# Antibody Fv designs against a Methanocella protein

The target is a dinitrogenase iron-molybdenum cofactor biosynthesis domain-containing protein from Methanocella.

Target sequence: MKIGVPIVAPNGMASEVNDHFGMSEYFAILDVEGDSVKGLEVIRDSPSLKEHKTPAQLLAEHGVEVVLAGGIGPHMIEELLDRGIKIFRGAAGTVEQAFEDYKAGMLSRAKSI

Starting Fv (heavy chain H: and light chain L:, each numbered sequentially): VH: EVQLQESGPSLVKPSQTLSLTCSVTGDSSTEVIWSWIRKFPGNKLEYMGYIYLGDETYYHPSLKSRISITRDTSKNQYYLQLNSVTTEDTATYYCARSNLKYWGQGTSVTVSS VL: DIVLTQSPATLSVTPGDSVSLSCRASQSVAGKLHWYQQKSHESPRLLIKYANMLHSGIPSRFSGSGSGTDFTLSINSVETEDFGMYFCQQLGSSPSTFGGGTKLEIK

Backbone model:
Amino acid sequence: MKIGVPIVAPNGMASEVNDHFGMSEYFAILDVEGDSVKGLEVIRDSPSLKEHKTPAQLLAEHGVEVVLAGGIGPHMIEELLDRGIKIFRGAAGTVEQAFEDYKAGMLSRAKSI
Amino acid sequence: EVQLQESGPSLVKPSQTLSLTCSVTGDSSTEVIWSWIRKFPGNKLEYMGYIYLGDETYYHPSLKSRISITRDTSKNQYYLQLNSVTTEDTATYYCARSNLKYWGQGTSVTVSS
Amino acid sequence: DIVLTQSPATLSVTPGDSVSLSCRASQSVAGKLHWYQQKSHESPRLLIKYANMLHSGIPSRFSGSGSGTDFTLSINSVETEDFGMYFCQQLGSSPSTFGGGTKLEIK
Repeated sequence: MKIGVPIVAPNGMASEVNDHFGMSEYFAILDVEGDSVKGLEVIRDSPSLKEHKTPAQLLAEHGVEVVLAGGIGPHMIEELLDRGIKIFRGAAGTVEQAFEDYKAGMLSRAKSI
Repeated sequence: EVQLQESGPSLVKPSQTLSLTCSVTGDSSTEVIWSWIRKFPGNKLEYMGYIYLGDETYYHPSLKSRISITRDTSKNQYYLQLNSVTTEDTATYYCARSNLKYWGQGTSVTVSS
Repeated sequence: DIVLTQSPATLSVTPGDSVSLSCRASQSVAGKLHWYQQKSHESPRLLIKYANMLHSGIPSRFSGSGSGTDFTLSINSVETEDFGMYFCQQLGSSPSTFGGGTKLEIK
């Protein structure tokens, strides 16, 4: 399973969650099996790339199935859901903290249609 | 089946407040965007704003000083209030759900002395 | 505000023709462009979301393409129920805006 997290700057599992999903330049993609992270990839959603693709499209192309987000707008939530990506809000701190909060059921799942 | 129905006055005098209700029937138990859109004579569409779960609102900048979008979730109703109307507010008003996937029938409002 | 320019303003065709409708944005909208159909005396109906995703229940003769500033709605083999107005909408920048529309009419 692949989990996407917007991050401020690459720093592995210690990367800080970016509270602005739509404007985030970096995303961490966690390769997760069961309760364990087996790998971490960082992708760059540069300003020039944002002129052609939304963050939701970029994450879908990388096989992301779940997003952990801090702040995220309702239109972006609906696009992620339309692309079959589950969304959990309230992520904060590091990627590691966000993942632990996700496993513990501490994040709020957004649902639409 | 989700159904949306706009209701309110068809004639409003200049300087008064236009008040419209969007009544929703069917399954609406998920988090969704509720929008108001209007269509002017001559087929010009304007996105007026939205309300989201948690009462987060967005308003078109040209309307921000005189528009209010509110809701009553116990009645499954959404409200548009537009203050200080002029003849330029004459339009067909629509409510819409889920990033404009579902539209009401529309209600025609004329602003005239 | 992002201006969406739709062309042509009116397109006259015979049922069975294939057509393309243009929507051009004054600046990039990053694929956040949607297409709507509005027939006479009806509310708008979503056809295509995010430039190229066919909305559920919309016939496969409709398709969308493009990115950045230049977008196209295509109708392969127009049917009689397809005549009406077509609007594009952008969500790439606030405020969200609509194009002026293309009228698809019988020749």

All structures and changes in binding are computed predictions, not measurements.

## Design 1: H:Asn99 to Asp

With H:Asn99 to Asp, affinity probably sinks far below that of the starting baseline. The CDR-H3 asparagine hydrogen-bonds to target His75, whereas the variant has no reliable pose. Aspartate cannot donate a hydrogen bond, and its charge may be unwelcome near target Glu78.

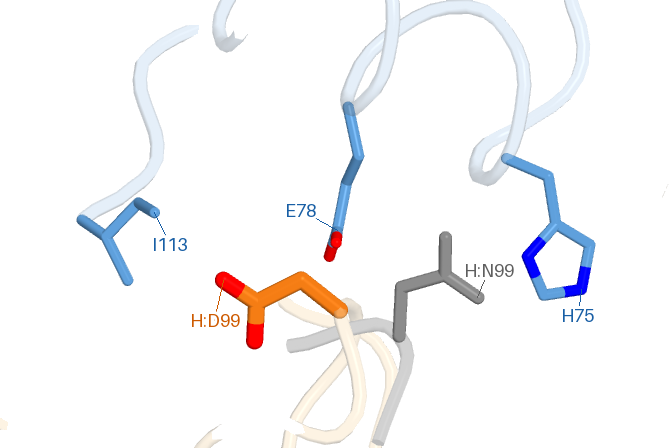
H:Asn99 (gray) to Asp (orange), overlaid on the baseline pose, with target His75, Glu78 and Ile113 (blue). Each close-up shows one of several predicted models, with close polar atoms joined by dashes; some don't hold up in repeat predictions, and the text doesn't count them.

## Design 2: H:Trp34 to Ser

Given H:Trp34 to Ser, the model expects improved binding. Neither residue at this CDR-H1 position holds a steady target contact, but H:Asp27 and H:Val32 now pack against target Ile113. H:Ser98 gains a hydrogen bond to target Glu78, while H:Asn99 loses its bond to target His75. Removing the bulky indole may let the loops resettle. This design becomes the baseline.

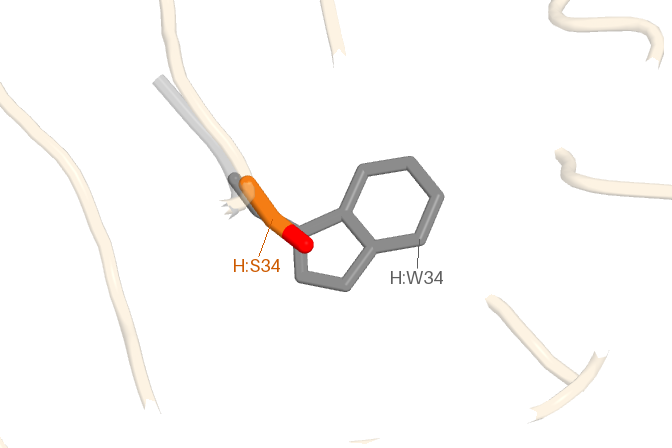
H:Trp34 to Ser, with no target residue near enough to draw.

## Design 3: H:Glu56 to Asp and H:Ser98 to Lys

These replacements bring a predicted loss of affinity. H:56 makes no steady contact in either form. H:Ser98 hydrogen-bonds to target Glu78 and packs against target Ile113, whereas lysine bonds only to the Ile113 backbone. Target Glu78 gains backbone hydrogen bonds from H:Ile33 and H:Asn99 but loses its salt bridge with H:Lys101, suggesting that the long side chain disturbs this polar network.

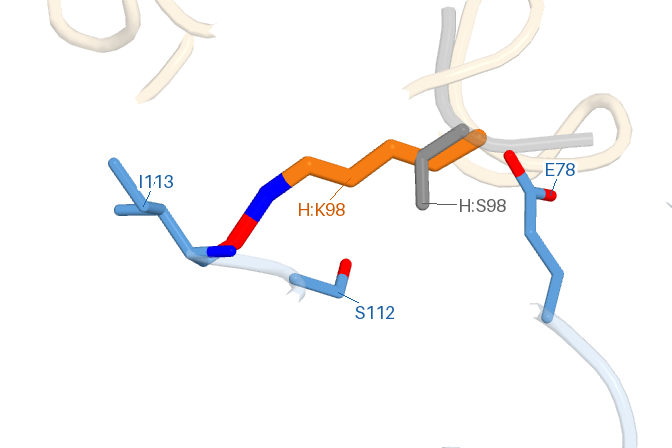
H:Ser98 to Lys, with target Glu78, Ser112 and Ile113.

## Design 4: H:Val32 to Ile and L:Gly31 to Leu

When both are applied, binding should weaken sharply. In the baseline, H:Val32 rests on target Ile113 and L:Gly31 grazes target His52 and Thr54. The variant cannot be placed with confidence. Both replacements add bulk, so crowding at either site is plausible.

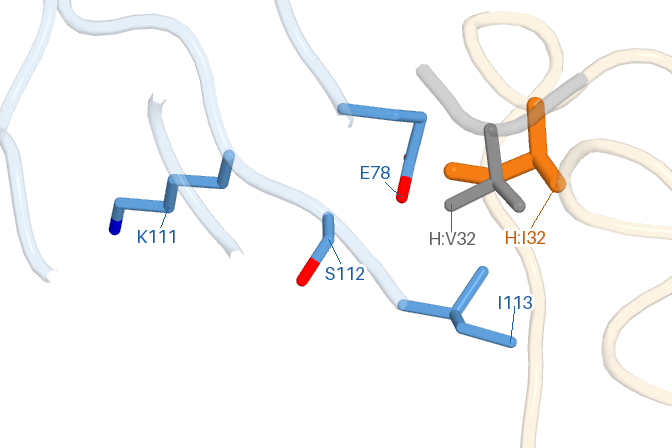
H:Val32 to Ile, with target Glu78, Lys111, Ser112 and Ile113.

## Design 5: H:Val32 to Phe and H:Tyr52 to Pro

In this variant, predicted recognition of the target is far poorer than in the baseline. No dependable pose remains to show what replaces H:Val32 on target Ile113 or H:Tyr52 on target Pro74. Phenylalanine may be too large, while proline removes an aromatic face and constrains the CDR-H2 backbone.

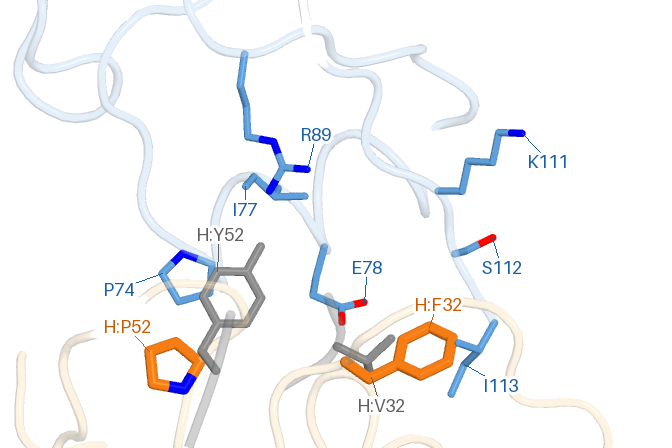
H:Val32 to Phe and H:Tyr52 to Pro, overlaid on the baseline pose, with target Pro74, Ile77, Glu78, Arg89 and Lys111 to Ile113.

## Design 6: H:Leu53 to Ile

This variant's affinity probably stays level with the baseline. Both isomers only brush target Arg89, so branching at this CDR-H2 position seems to matter little. The baseline keeps leucine.

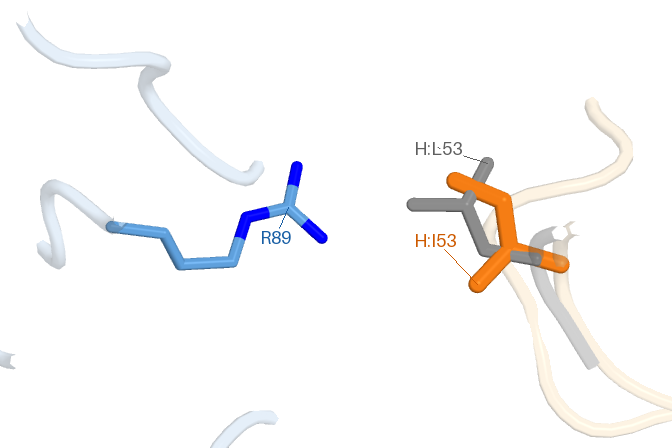
H:Leu53 to Ile, with target Arg89.

## Design 7: H:Leu53 to Gln and H:Tyr102 to Phe

Given this pair, the model expects essentially unaltered binding. Glutamine, like leucine, has only marginal contact with target Arg89. Phenylalanine preserves the packing of H:Tyr102 on target Ile113, which suggests that the ring suffices without its hydroxyl. Neither is retained.

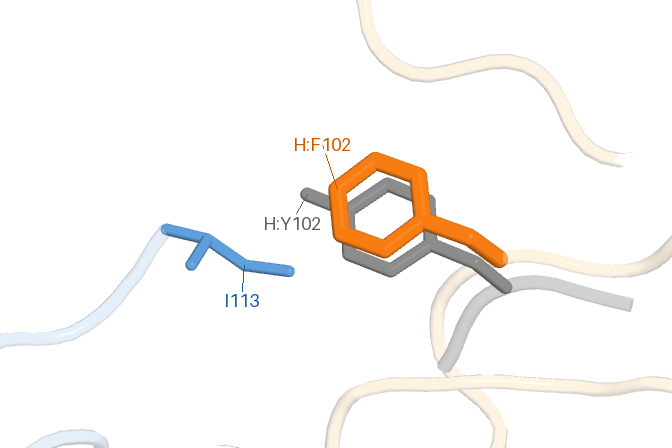
H:Tyr102 to Phe, with target Ile113.

## Design 8: H:Leu53 to Tyr and L:Tyr50 to Phe

The predicted result is a loss of affinity. H:Tyr53 gives up the faint contact with target Arg89. In CDR-L2, L:Phe50 still packs against target Glu79 and Asp82 but lacks the hydroxyl that bonds to Asp82. That missing bond is a plausible cause, although H:Ser98 also loses its bond to target Glu78 while H:Asn99 gains one.

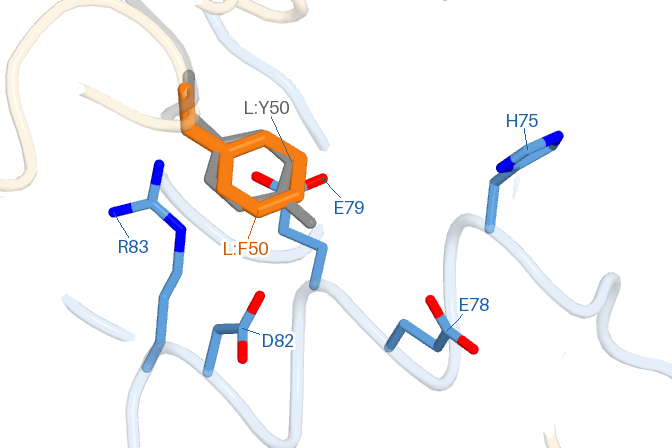
L:Tyr50 to Phe, with target His75, Glu78, Glu79, Asp82 and Arg83.

## Design 9: H:Asp27 to Thr and H:Ile33 to Arg

With these applied, binding should weaken greatly. In the baseline, H:Asp27 touches target Ile113, and H:Ile33 packs against target Pro74, His75 and Glu78. The variant has no trustworthy pose. A long, charged arginine may fit this packing site poorly, but its effect is not isolated.

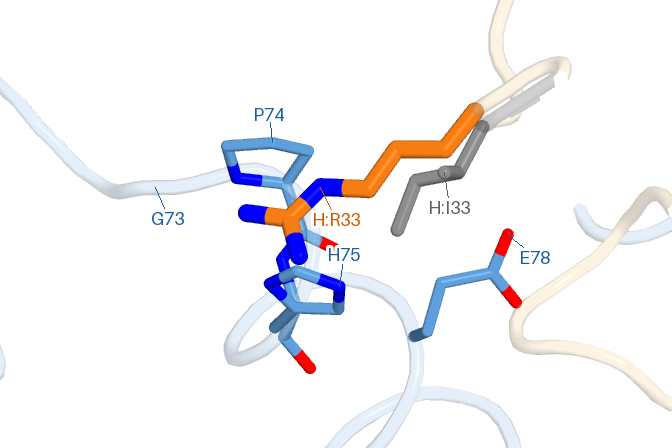
H:Ile33 to Arg, overlaid on the baseline pose, with target Gly73, Pro74, His75 and Glu78.

## Design 10: L:Lys32 to Tyr and L:Leu91 to Tyr

Here, predicted recognition improves over the baseline. L:Lys32 packs only against target Thr54, whereas tyrosine also reaches target Met76. In CDR-L3, L:Tyr91 keeps the leucine's contact with target His75. Aromatic rings may cover this patch better, and a charge is also removed. Both replacements enter the baseline.

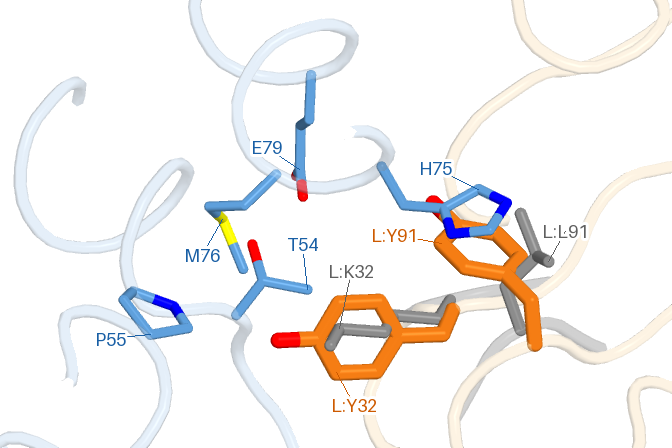
L:Lys32 to Tyr and L:Leu91 to Tyr, with target Thr54, Pro55, His75, Met76 and Glu79.

## Design 11: H:Tyr50 to Phe and L:Lys49 to Ser

This variant's affinity probably falls well below the baseline. H:Phe50 keeps the tyrosine's contact with target His75 but loses target Pro74. The framework residue L:Lys49 forms a salt bridge with target Asp82, which the short, neutral serine cannot replace. H:Lys101 also loses its bridge to target Glu78, so weaker charge pairing with this acidic helix is a likely contributor.

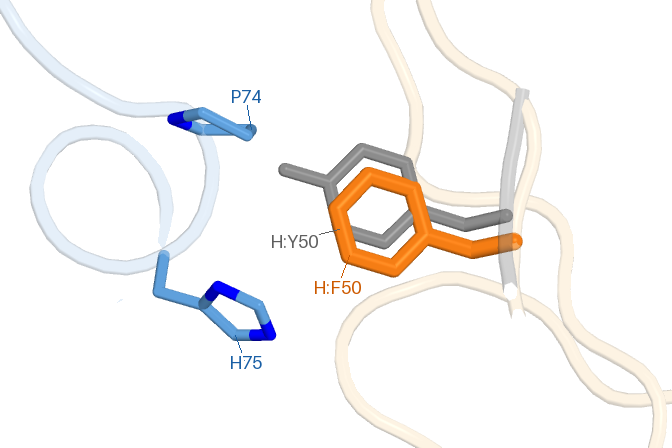
H:Tyr50 to Phe, with target Pro74 and His75.

## Design 12: H:Leu53 to Ile and L:Tyr50 to Trp

Given these replacements, the model expects diminished binding. H:Ile53 again only skims target Arg89. L:Trp50 keeps a hydrogen bond to target Asp82, but its packing shifts from target Glu79 and Asp82 to Glu78 and Glu79. H:Ile33 and H:Tyr50 both lose contact with target His75. Since H:Ile53 alone was neutral in design 6, the larger ring is the likelier cause.

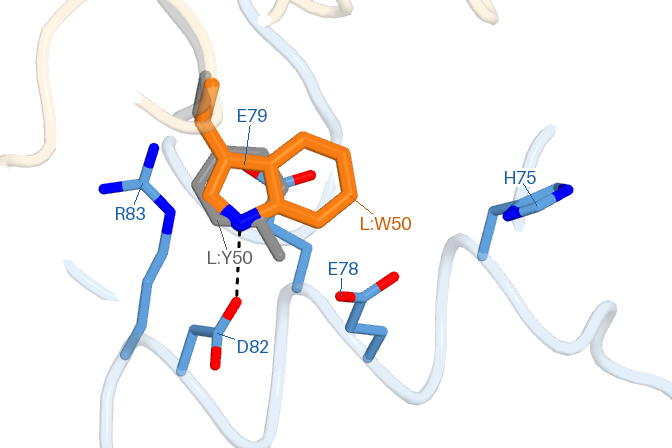
L:Tyr50 to Trp, with target His75, Glu78, Glu79, Asp82 and Arg83.

## Design 13: H:Ile33 to Met and L:Tyr91 to Phe

This pair gives a predicted gain in affinity. H:Met33 packs against target Pro74 and His75, as isoleucine does, and L:Phe91 stays on target His75, while H:Tyr50 loses that contact. The contacts do not explain the gain, though a flexible methionine or a less polar ring may fit better. Both are carried forward.

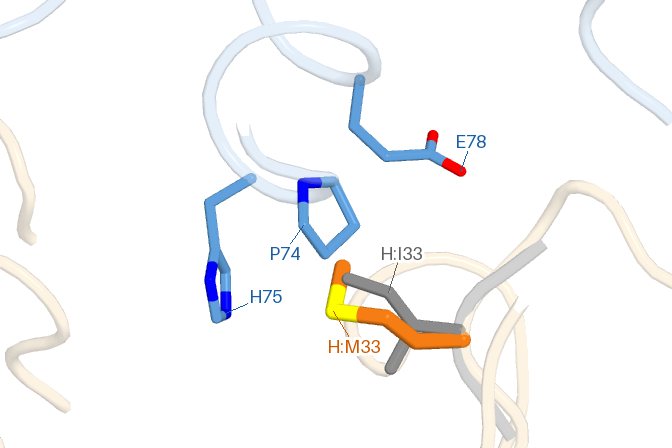
H:Ile33 to Met, with target Pro74, His75 and Glu78.

## Design 14: H:Val32 to Ser and H:Met33 to Leu

When these are applied, binding should weaken substantially. H:Ser32 still touches target Ile113, and H:Leu33 still meets target Pro74 and His75. H:Ser98 loses its hydrogen bond to target Glu78, though H:Glu31 and H:Asn99 gain bonds to the target's Lys111 backbone and His75, respectively. These shifts hardly explain so large a loss; poorer nonpolar fit is one possibility.

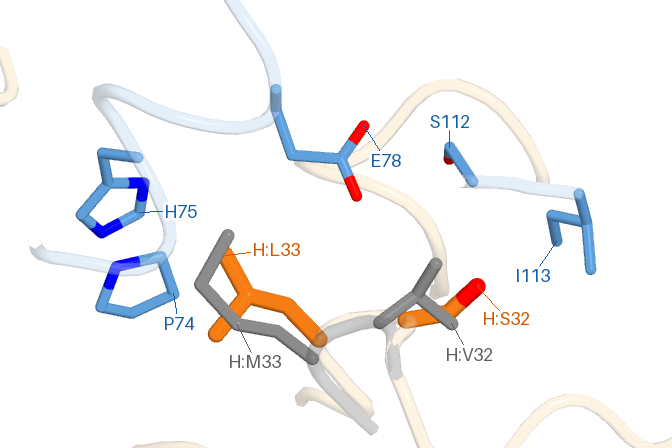
H:Val32 to Ser and H:Met33 to Leu, with target Pro74, His75, Glu78, Ser112 and Ile113.

## Design 15: H:Tyr52 to Asn

In this variant, predicted recognition is much poorer than in the baseline. The tyrosine packs against target Pro74, and with asparagine no convincing pose emerges. Aromatic rings stack well on proline, and a small amide presumably cannot supply that surface, consistent with design 5.

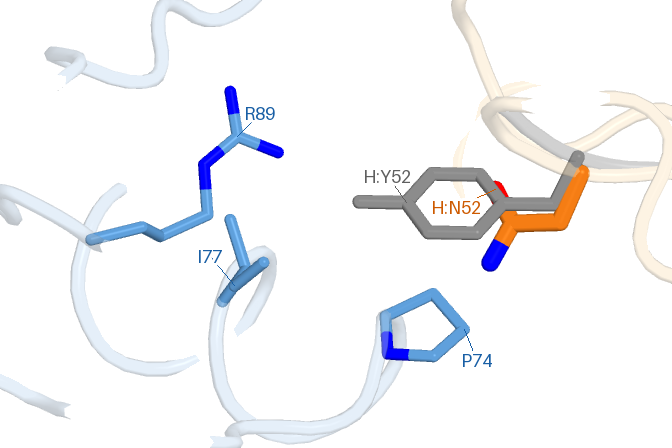
H:Tyr52 to Asn, overlaid on the baseline pose, with target Pro74, Ile77 and Arg89.

## Design 16: H:Met33 to Ile and H:Leu53 to Glu

This variant's affinity probably drops below the baseline. H:Ile33 retains the contacts with target Pro74 and His75, and H:Glu53 turns a glancing contact with target Arg89 into a salt bridge. The bridge may not repay the cost of desolvating its charges, or methionine may fit better at H:33; the two effects are not separated.

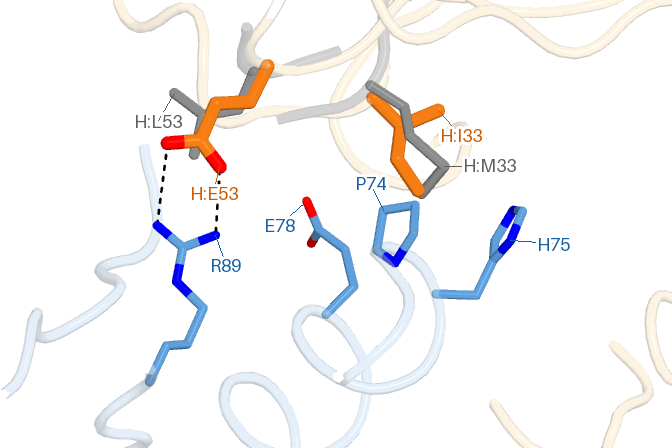
H:Met33 to Ile and H:Leu53 to Glu, with target Pro74, His75, Glu78 and Arg89.

## Design 17: L:Tyr32 to Gln

Given L:Tyr32 to Gln, the model expects about the same binding. Glutamine keeps the contact with target Thr54 and loses Met76, while L:Ala30 gains packing on target Lys53. The ring therefore seems dispensable, and the gain in design 10 may owe more to removing lysine or to the ring at L:91. The baseline keeps tyrosine.

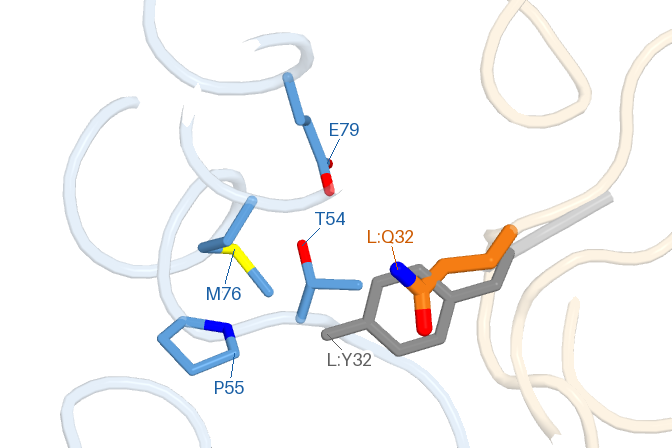
L:Tyr32 to Gln, with target Thr54, Pro55, Met76 and Glu79.

## Final design

Design 13 is the best overall, with a confidently modelled interface and predicted binding far stronger than at the start. It carries H:Ile33 to Met, H:Trp34 to Ser, L:Lys32 to Tyr and L:Leu91 to Phe.

Final sequence: VH: EVQLQESGPSLVKPSQTLSLTCSVTGDSSTEVMSSWIRKFPGNKLEYMGYIYLGDETYYHPSLKSRISITRDTSKNQYYLQLNSVTTEDTATYYCARSNLKYWGQGTSVTVSS VL: DIVLTQSPATLSVTPGDSVSLSCRASQSVAGYLHWYQQKSHESPRLLIKYANMLHSGIPSRFSGSGSGTDFTLSINSVETEDFGMYFCQQFGSSPSTFGGGTKLEIK

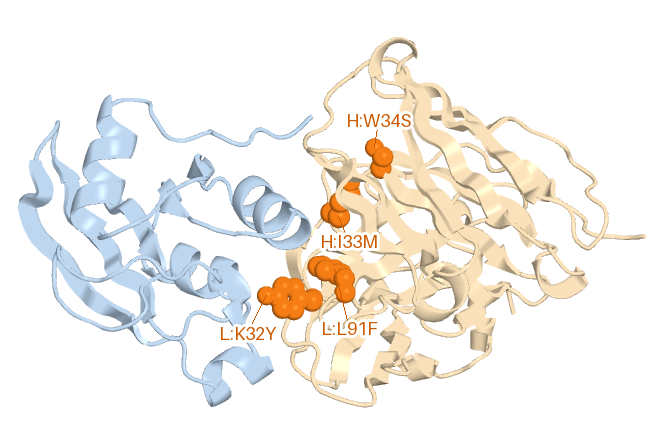
The final complex, with the target pale blue, the binder pale orange and side chains that differ from the start as orange spheres.

## What the predictions favor

The modelled interface centers on the target helix running from Pro74 to Arg83. At target Pro74 and His75, the predictions favor aromatic and nonpolar packing from H:Tyr52, H:Tyr50, H:Met33 and L:Phe91. Target Glu78 and Asp82 suit positive charges, at H:Lys101 and L:Lys49, and hydroxyls, at H:Ser98 and L:Tyr50. Target Ile113 is covered by H:Val32 and a ring at H:102, apparently helped by a small residue at H:34. H:Glu31 pairs with target Arg89, and L:32 accepts neutral tyrosine or glutamine beside target Thr54.

The clearest changes to avoid are aspartate at H:99 and loss of the ring at H:52. Paired replacements also argue, less directly, against replacing H:Val32, L:Lys49 or L:Tyr50, and against long, charged side chains at H:33 or H:98.